Client: The target is an HTH merR-type domain-containing protein from Acrocarpospora pleiomorpha: MSGAAEVVGWTIEEAAALLDPPMTAEEIRALVLVFALHPTGHRRGGRGRPAPTYDQAELLRAHAAAVTIRAGHPLVPAPRIDPIS

The starting binder is this nanobody: QVQLQESGGGLVQAGGSLRLSCAASGQTDSISFMGWFRQAPGKEREFVALILRSTGITYYADSVQGRFTISRDNAETTVYLQMNSLKPEDTAVYYCAAKPEGVDGNDLEKDYWGQGTQVTVSS

Predicted structure:
């Protein structure tokens, strides 16, 4: 259903399954923090406990920003440095 | 369980630099990402920087992009925040945070936090 009468949120796990290019649930949890997204609702998970949902449009914008960052900066581990002495 | 200990805070003149450290101990294999937050007097705690454990990808708040660099040691148990070109607006208590792996998806309130380290930037 193409959202004619309802704003539909995604759980983090749904976003991980649906976004293209794909991202892990862990990265989406980080993006929720980075972009200060707030839950807009809850959805029952497979274990009966509600999972928070986030606005689809906000997740799409955060994902697009993250993809742009990755395209402009190759995906490499952060540099490792010696401990402060 | 995970314990976090920050160090490296202090007083510095505007334009100066500081390097914060956060050492994680305990069951550190369960950490998904680590990062830094800060809280200035009378303000809400705000995100500064994070690094994902699995990929090493980093993210920064817009206000610090290009001035701050998050990094980690080879064991991935200590993260650092190199803070350059410091401004008086950077004055805050800086907190290290660690997010547990979301293995069951329900561990949202179990983030680990350090006690904080004060950074003061004088004009």

Where do they meet?

Consultant: Mostly along the target's helices. Binder Phe33 in CDR1 rests against target Arg29, Ala30 and Leu33, while the binder's framework Phe37 and Phe47 and CDR2 Leu50 together cover target Ala30, Leu33 and Val34. Binder Leu52 meets target Glu27, and binder Ile57 meets target Leu75. Binder Ser32 and Tyr59 hydrogen-bond to target Glu26 and Glu27, respectively. Numbering is sequential along each chain, not an antibody scheme.

All structures and binding outcomes here come from a model, not from measurement. Each trial is compared with the best design so far, called the parent sequence, and only improvements carry forward.

Client: The first trial changes serine 32 to glycine in CDR1. What happens?

Consultant: The edit is predicted to boost binding, and it joins the parent sequence. Serine's hydrogen bond to target Glu26 disappears, leaving glycine just grazing that residue. The contacts do not explain the gain, though glycine may let the loop adopt a more comfortable backbone shape.

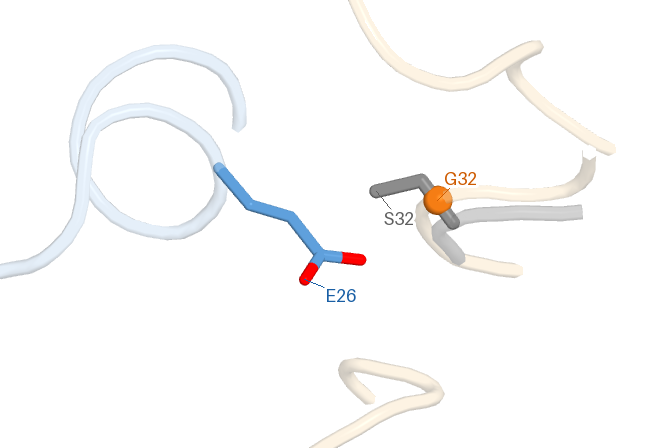
Serine 32 to glycine beside target Glu26, with the old side chain gray, the new residue orange and the target blue. Throughout, dashed lines are the polar contacts of just the one model drawn; the text goes by what most predictions agree on, which may be fewer bonds.

Client: What about valine 103 to phenylalanine with aspartate 104 to glutamine, in CDR3?

Consultant: Predicted affinity falls. In the parent sequence, Val103 brushes target Arg29 and Asp104 lies against target Pro52, but the variant cannot be placed reliably. Added bulk or the loss of negative charge near an arginine could be responsible.

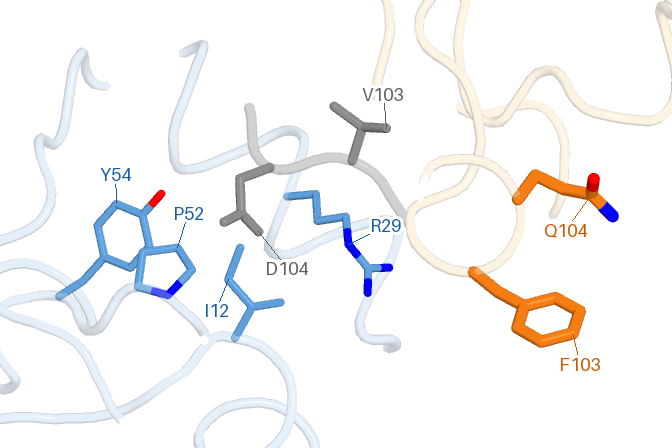
Valine 103 to phenylalanine and aspartate 104 to glutamine, overlaid on the earlier pose with target Ile12, Arg29, Pro52 and Tyr54.

Client: And glycine 102 to isoleucine, in the same loop?

Consultant: This variant is expected to be a weaker binder. Gly102 lightly touches target Arg29, and with isoleucine the binding arrangement becomes uncertain. A branched side chain may crowd the loop or restrict its turn.

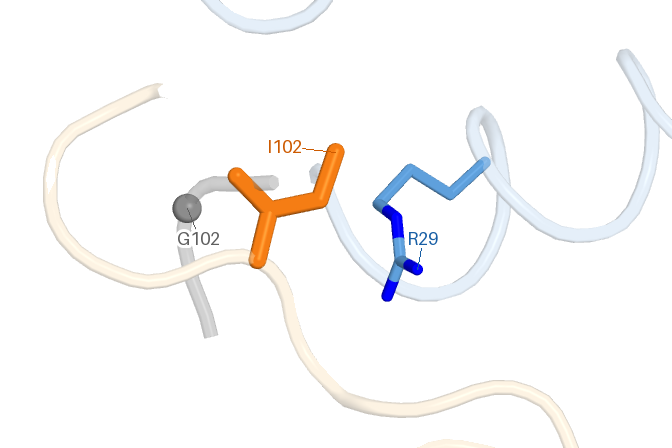
Glycine 102 to isoleucine near target Arg29.

Client: How does serine 54 to arginine fare in CDR2?

Consultant: It is far less likely to bind, by the model. Ser54 has no consistent target contact, and the variant has no dependable placement, so contacts offer no explanation. Arginine may simply be too large here.

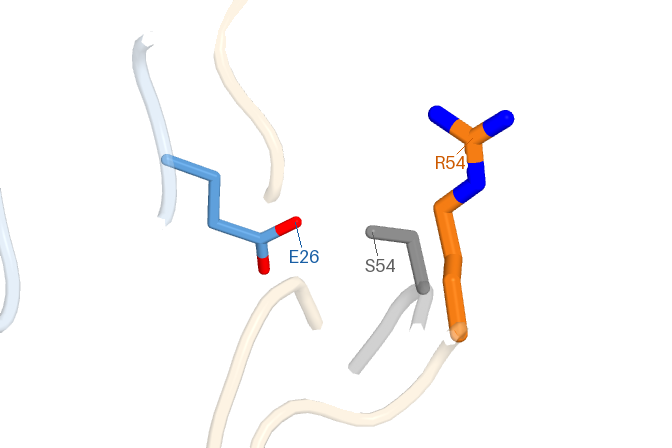
Serine 54 to arginine, shown with target Glu26.

Client: What does glycine 32 to arginine do?

Consultant: Predicted affinity falls steeply. Gly32 skims target Glu26, so a salt bridge might seem possible, yet no convincing complex emerges. Perhaps the loop needs room or flexibility more than a complementary charge.

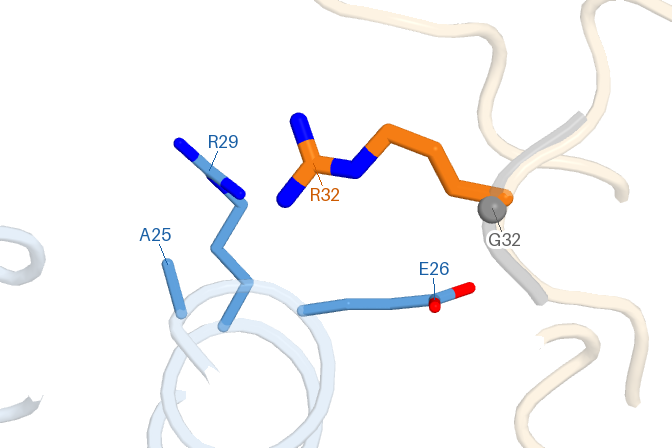
Glycine 32 to arginine, overlaid on the earlier pose with target Ala25, Glu26 and Arg29.

Client: Suppose tyrosine 59 to serine, in CDR2, comes with glycine 102 to tryptophan?

Consultant: The pair is predicted to diminish binding greatly. Tyr59 hydrogen-bonds to target Glu27 and nestles against it and target Leu31, Val34, Ala66 and Ile69. Serine is too short to fill that space, while tryptophan adds bulk near target Arg29. Either could explain why the variant finds no clear fit.

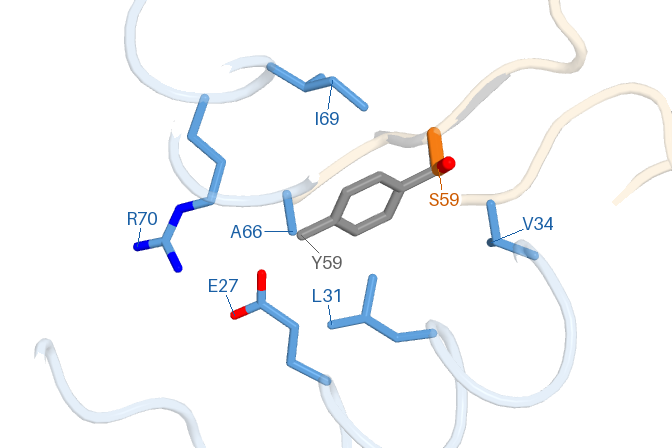
Tyrosine 59 to serine, overlaid on the earlier pose with target Glu27, Leu31, Val34, Ala66, Ile69 and Arg70.

Client: What about aspartate 104 to tryptophan alone?

Consultant: A weaker binder is expected. Aspartate sits against target Pro52, and although aromatic rings often stack well on proline, the tryptophan variant has no trustworthy placement. That suggests a small or acidic side chain suits this spot better.

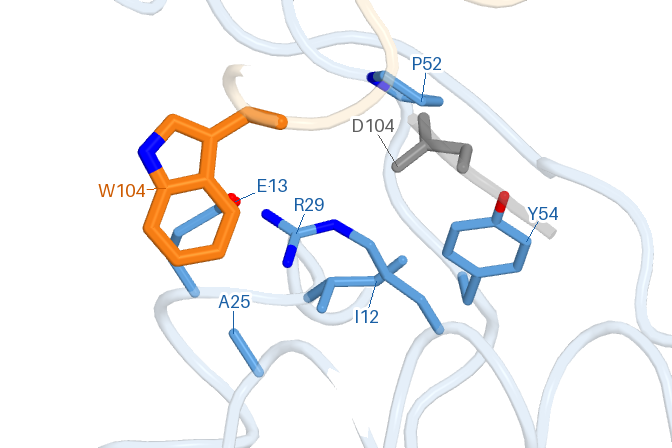
Aspartate 104 to tryptophan, overlaid on the earlier pose with target Ile12, Glu13, Ala25, Arg29, Pro52 and Tyr54.

Client: And threonine 58 to asparagine, in CDR2, with glycine 102 to phenylalanine?

Consultant: By the model, that design is much less likely to bind. Thr58 makes no lasting target contact, Gly102 grazes target Arg29, and the variant's contacts are unresolved. Crowding at 102 would agree with the isoleucine trial, but the edit at 58 may contribute.

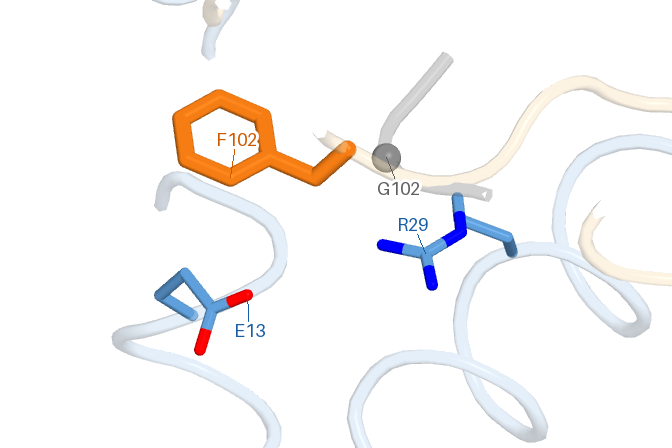
Glycine 102 to phenylalanine with target Glu13 and Arg29.

Client: What comes of glycine 32 to aspartate plus serine 54 to aspartate?

Consultant: Predicted affinity falls sharply. Of the old residues, only Gly32 reaches the target, faintly, at Glu26, and the variant has no settled position. The new acids might be repelled by that glutamate. Since arginine also fares badly at both positions, however, size or loop shape is the more consistent inference.

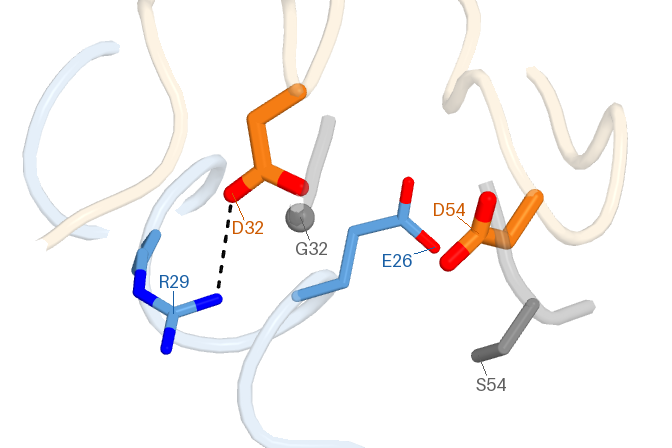
Glycine 32 to aspartate and serine 54 to aspartate with target Glu26 and Arg29.

Client: How about tyrosine 59 to leucine by itself?

Consultant: It is expected to be a far weaker binder, with no reliable bound arrangement. Leucine is hydrophobic, like the target patch around Leu31, Val34 and Ile69, but lacks tyrosine's broad ring and the hydroxyl that bonds to target Glu27. Hydrophobicity alone appears insufficient.

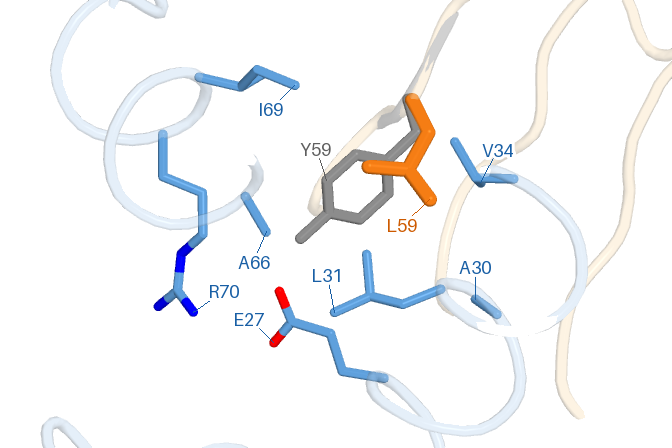
Tyrosine 59 to leucine, overlaid on the earlier pose with target Glu27, Ala30, Leu31, Val34, Ala66, Ile69 and Arg70.

Client: And tyrosine 59 to histidine with valine 103 to tyrosine?

Consultant: Together they are predicted to diminish binding severely, and the complex is poorly defined. Histidine keeps a ring but may be too short and polar to serve both target Glu27 and the hydrophobic patch. Enlarging Val103, which only brushes target Arg29, could also cost something.

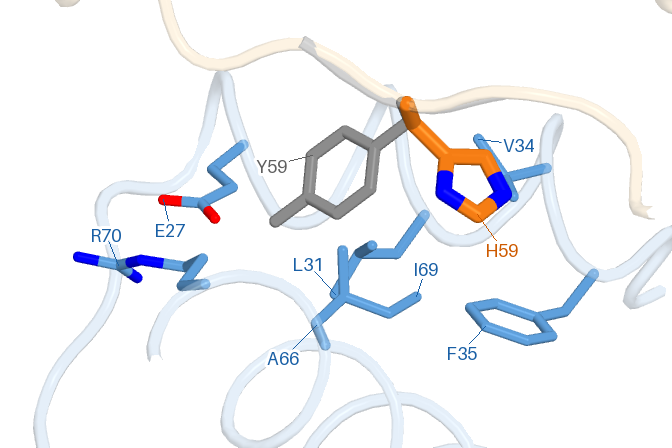
Tyrosine 59 to histidine, overlaid on the earlier pose with target Glu27, Leu31, Val34, Phe35, Ala66, Ile69 and Arg70.

Client: What about threonine 55 to serine in CDR2 with glutamate 109 to aspartate in CDR3?

Consultant: Predicted affinity rises, and both edits enter the parent sequence. Neither position holds a steady target contact before or after. Each edit trims a carbon while preserving the side chain's character, so an indirect effect on the loops is plausible, but neither can take the credit alone.

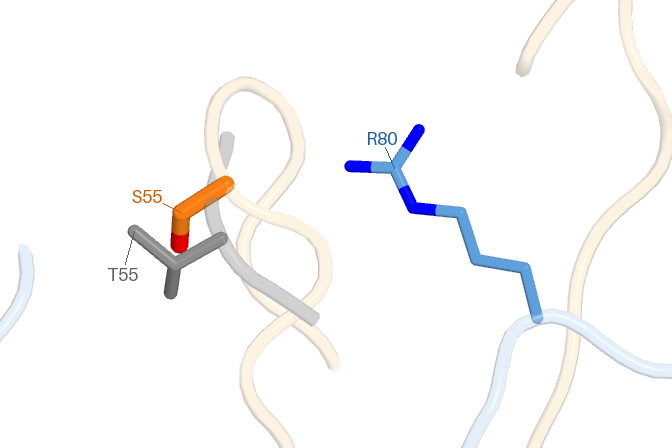
Threonine 55 to serine, shown with target Arg80.

Client: How does tyrosine 59 to leucine fare in this parent sequence?

Consultant: Again the variant is far less likely to bind, by the model. Tyr59 here bonds to target Glu27 and lies against target Leu31, Val34 and Ala66, whereas leucine leaves the docking uncertain. The repeat strengthens the case for tyrosine's combination of ring and hydroxyl.

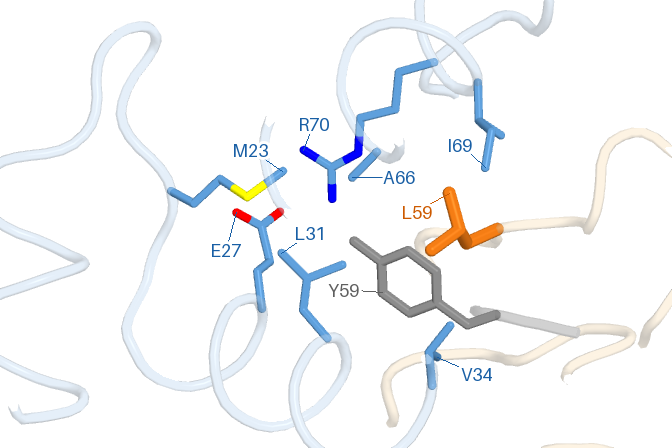
Tyrosine 59 to leucine with target Met23, Glu27, Leu31, Val34, Ala66, Ile69 and Arg70.

Client: What does glycine 105 to alanine do in CDR3?

Consultant: It is predicted to diminish binding. Glycine lightly touches target Arg29 and Leu33. Alanine presses more firmly on Arg29, but the binder shifts: its Glu101 leaves target Glu26, its Gly102 loses a backbone hydrogen bond to target Arg29, and its Asn106 leaves target Val32. One added methyl group seems to disturb the wider loop.

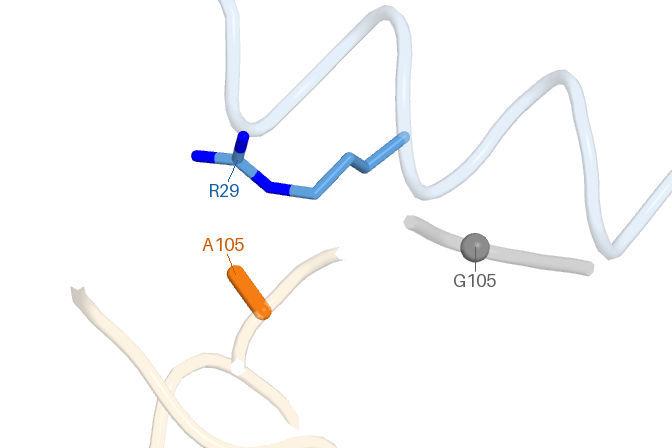
Glycine 105 to alanine beside target Arg29, with the old binder overlaid on the new pose.

Client: And glycine 102 to leucine with asparagine 106 to glycine?

Consultant: A much weaker binder is expected. In the parent sequence, the Gly102 backbone hydrogen-bonds to target Glu26 and Arg29, while Asn106 rests on target Val32 and bonds to the backbone of target Leu37. The variant has no credible fit. Leucine may distort the close backbone approach, and glycine removes the amide at 106, so both are suspects.

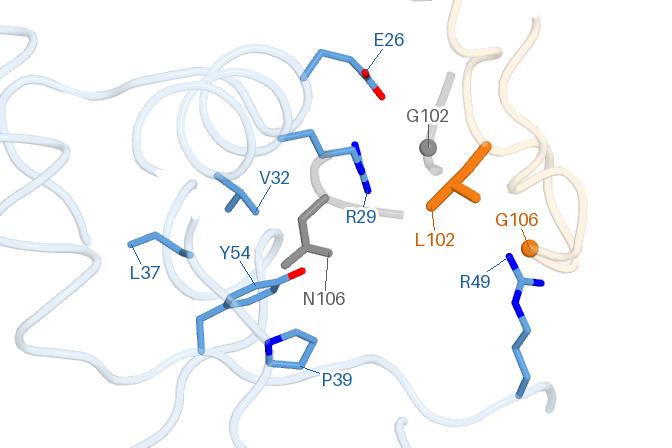
Glycine 102 to leucine and asparagine 106 to glycine, overlaid on the earlier pose with target Glu26, Arg29, Val32, Leu37, Pro39, Arg49 and Tyr54.

Client: What about leucine 52 to lysine with aspartate 104 to valine?

Consultant: Predicted affinity falls a long way. Leu52 leans on target Glu26 and Glu27, and Asp104 now hydrogen-bonds to target Tyr54. Lysine might seem to suit those glutamates, but the variant cannot be positioned with confidence. Lost leucine packing or valine's inability to form that hydrogen bond could explain it.

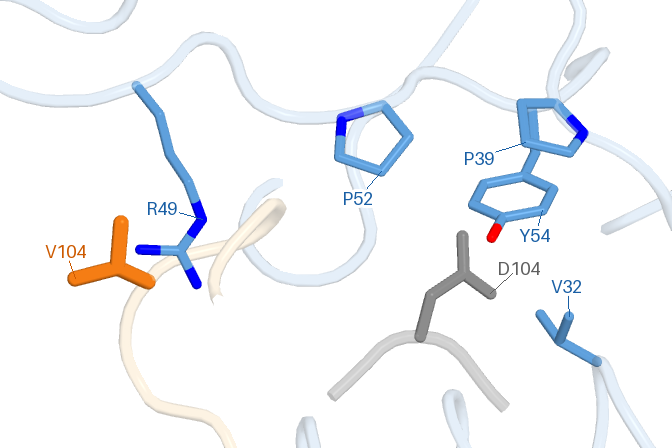
Aspartate 104 to valine, overlaid on the earlier pose with target Val32, Pro39, Arg49, Pro52 and Tyr54.

Client: How does asparagine 106 to histidine turn out?

Consultant: This edit is predicted to diminish binding markedly. Asparagine's contacts with target Val32 and the Leu37 backbone give way to histidine lying against target Pro39. The binder moves, separating its Tyr59 from target Val34 and its Glu101 from target Glu26. The compact amide probably helps hold the interface in register.

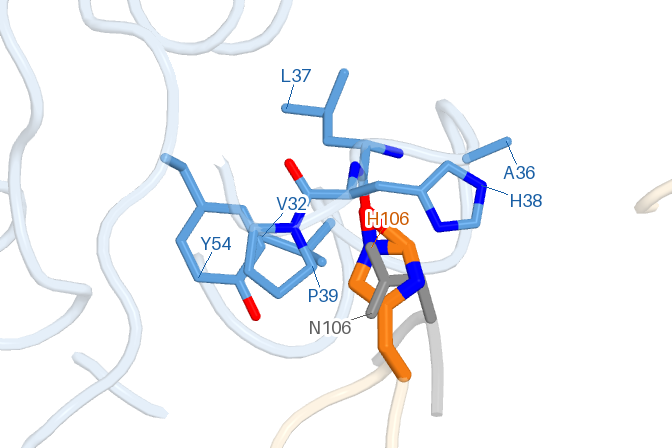
Asparagine 106 to histidine with target Val32, Ala36, Leu37, His38, Pro39 and Tyr54.

Client: And aspartate 111 to phenylalanine, in CDR3?

Consultant: Predicted affinity rises substantially, and the edit is kept. Neither residue at 111 makes a steady target contact. Elsewhere, binder Lys99 gains a salt bridge to target Glu26, and binder Asp104 gains one to target Arg29 along with packing against target Ile12. Binder Phe33 loses its contact with Arg29. Removing the acid may free Lys99, or the ring may reshape CDR3.

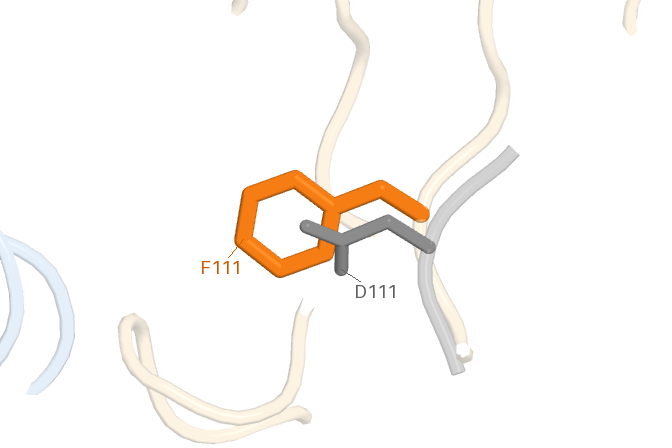
Aspartate 111 to phenylalanine, with no target residue close enough to be drawn.

Client: Which design is best overall?

Consultant: The one combining serine 32 to glycine, threonine 55 to serine, glutamate 109 to aspartate and aspartate 111 to phenylalanine. It is expected to be a far stronger binder than the starting design, and its interface is confidently modelled.

Its sequence is: QVQLQESGGGLVQAGGSLRLSCAASGQTDSIGFMGWFRQAPGKEREFVALILRSSGITYYADSVQGRFTISRDNAETTVYLQMNSLKPEDTAVYYCAAKPEGVDGNDLDKFYWGQGTQVTVSS

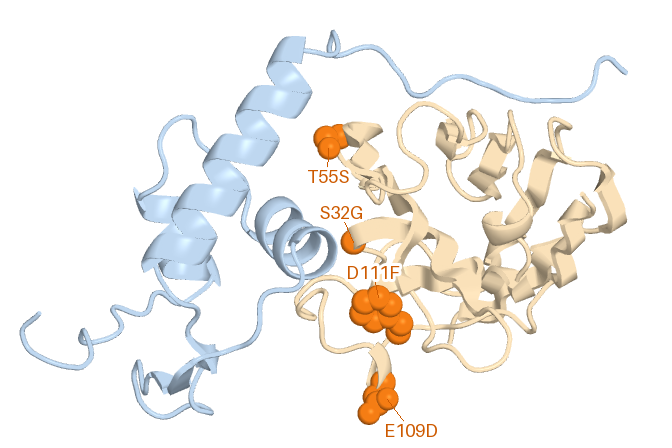
The whole final complex, with the target pale blue, the binder pale orange and side chains that differ from the start as orange spheres.

Client: So what does this target want from a binder?

Consultant: The predictions favor a hydrophobic core with precisely placed polar groups around it. Binder Phe33, Phe37, Phe47 and Leu50 cover target Ala30, Leu33 and Val34, though no trial varies them. Beside them, the binder does best with tyrosine at 59, whose ring fills the hydrophobic patch while its hydroxyl reaches target Glu27, a residue that binder Leu52 also rests against.

In CDR3, the predictions favor a positive Lys99 facing target Glu26, a small acidic Asp104 meeting target Arg29 and Tyr54, and the Asn106 amide bonding to target Tyr54 and the Leu37 backbone. Glycines at 102 and 105 bring the binder's backbone close enough to bond with target Arg29.

They disfavor replacing binder Tyr59, Asp104 or Asn106, adding side chains at 102 or 105, and putting bulky or charged residues at 32 or 54. The predicted gains lie at the edge of the interface or outside it, with glycine at 32, the shorter pair at 55 and 109, and especially phenylalanine at 111.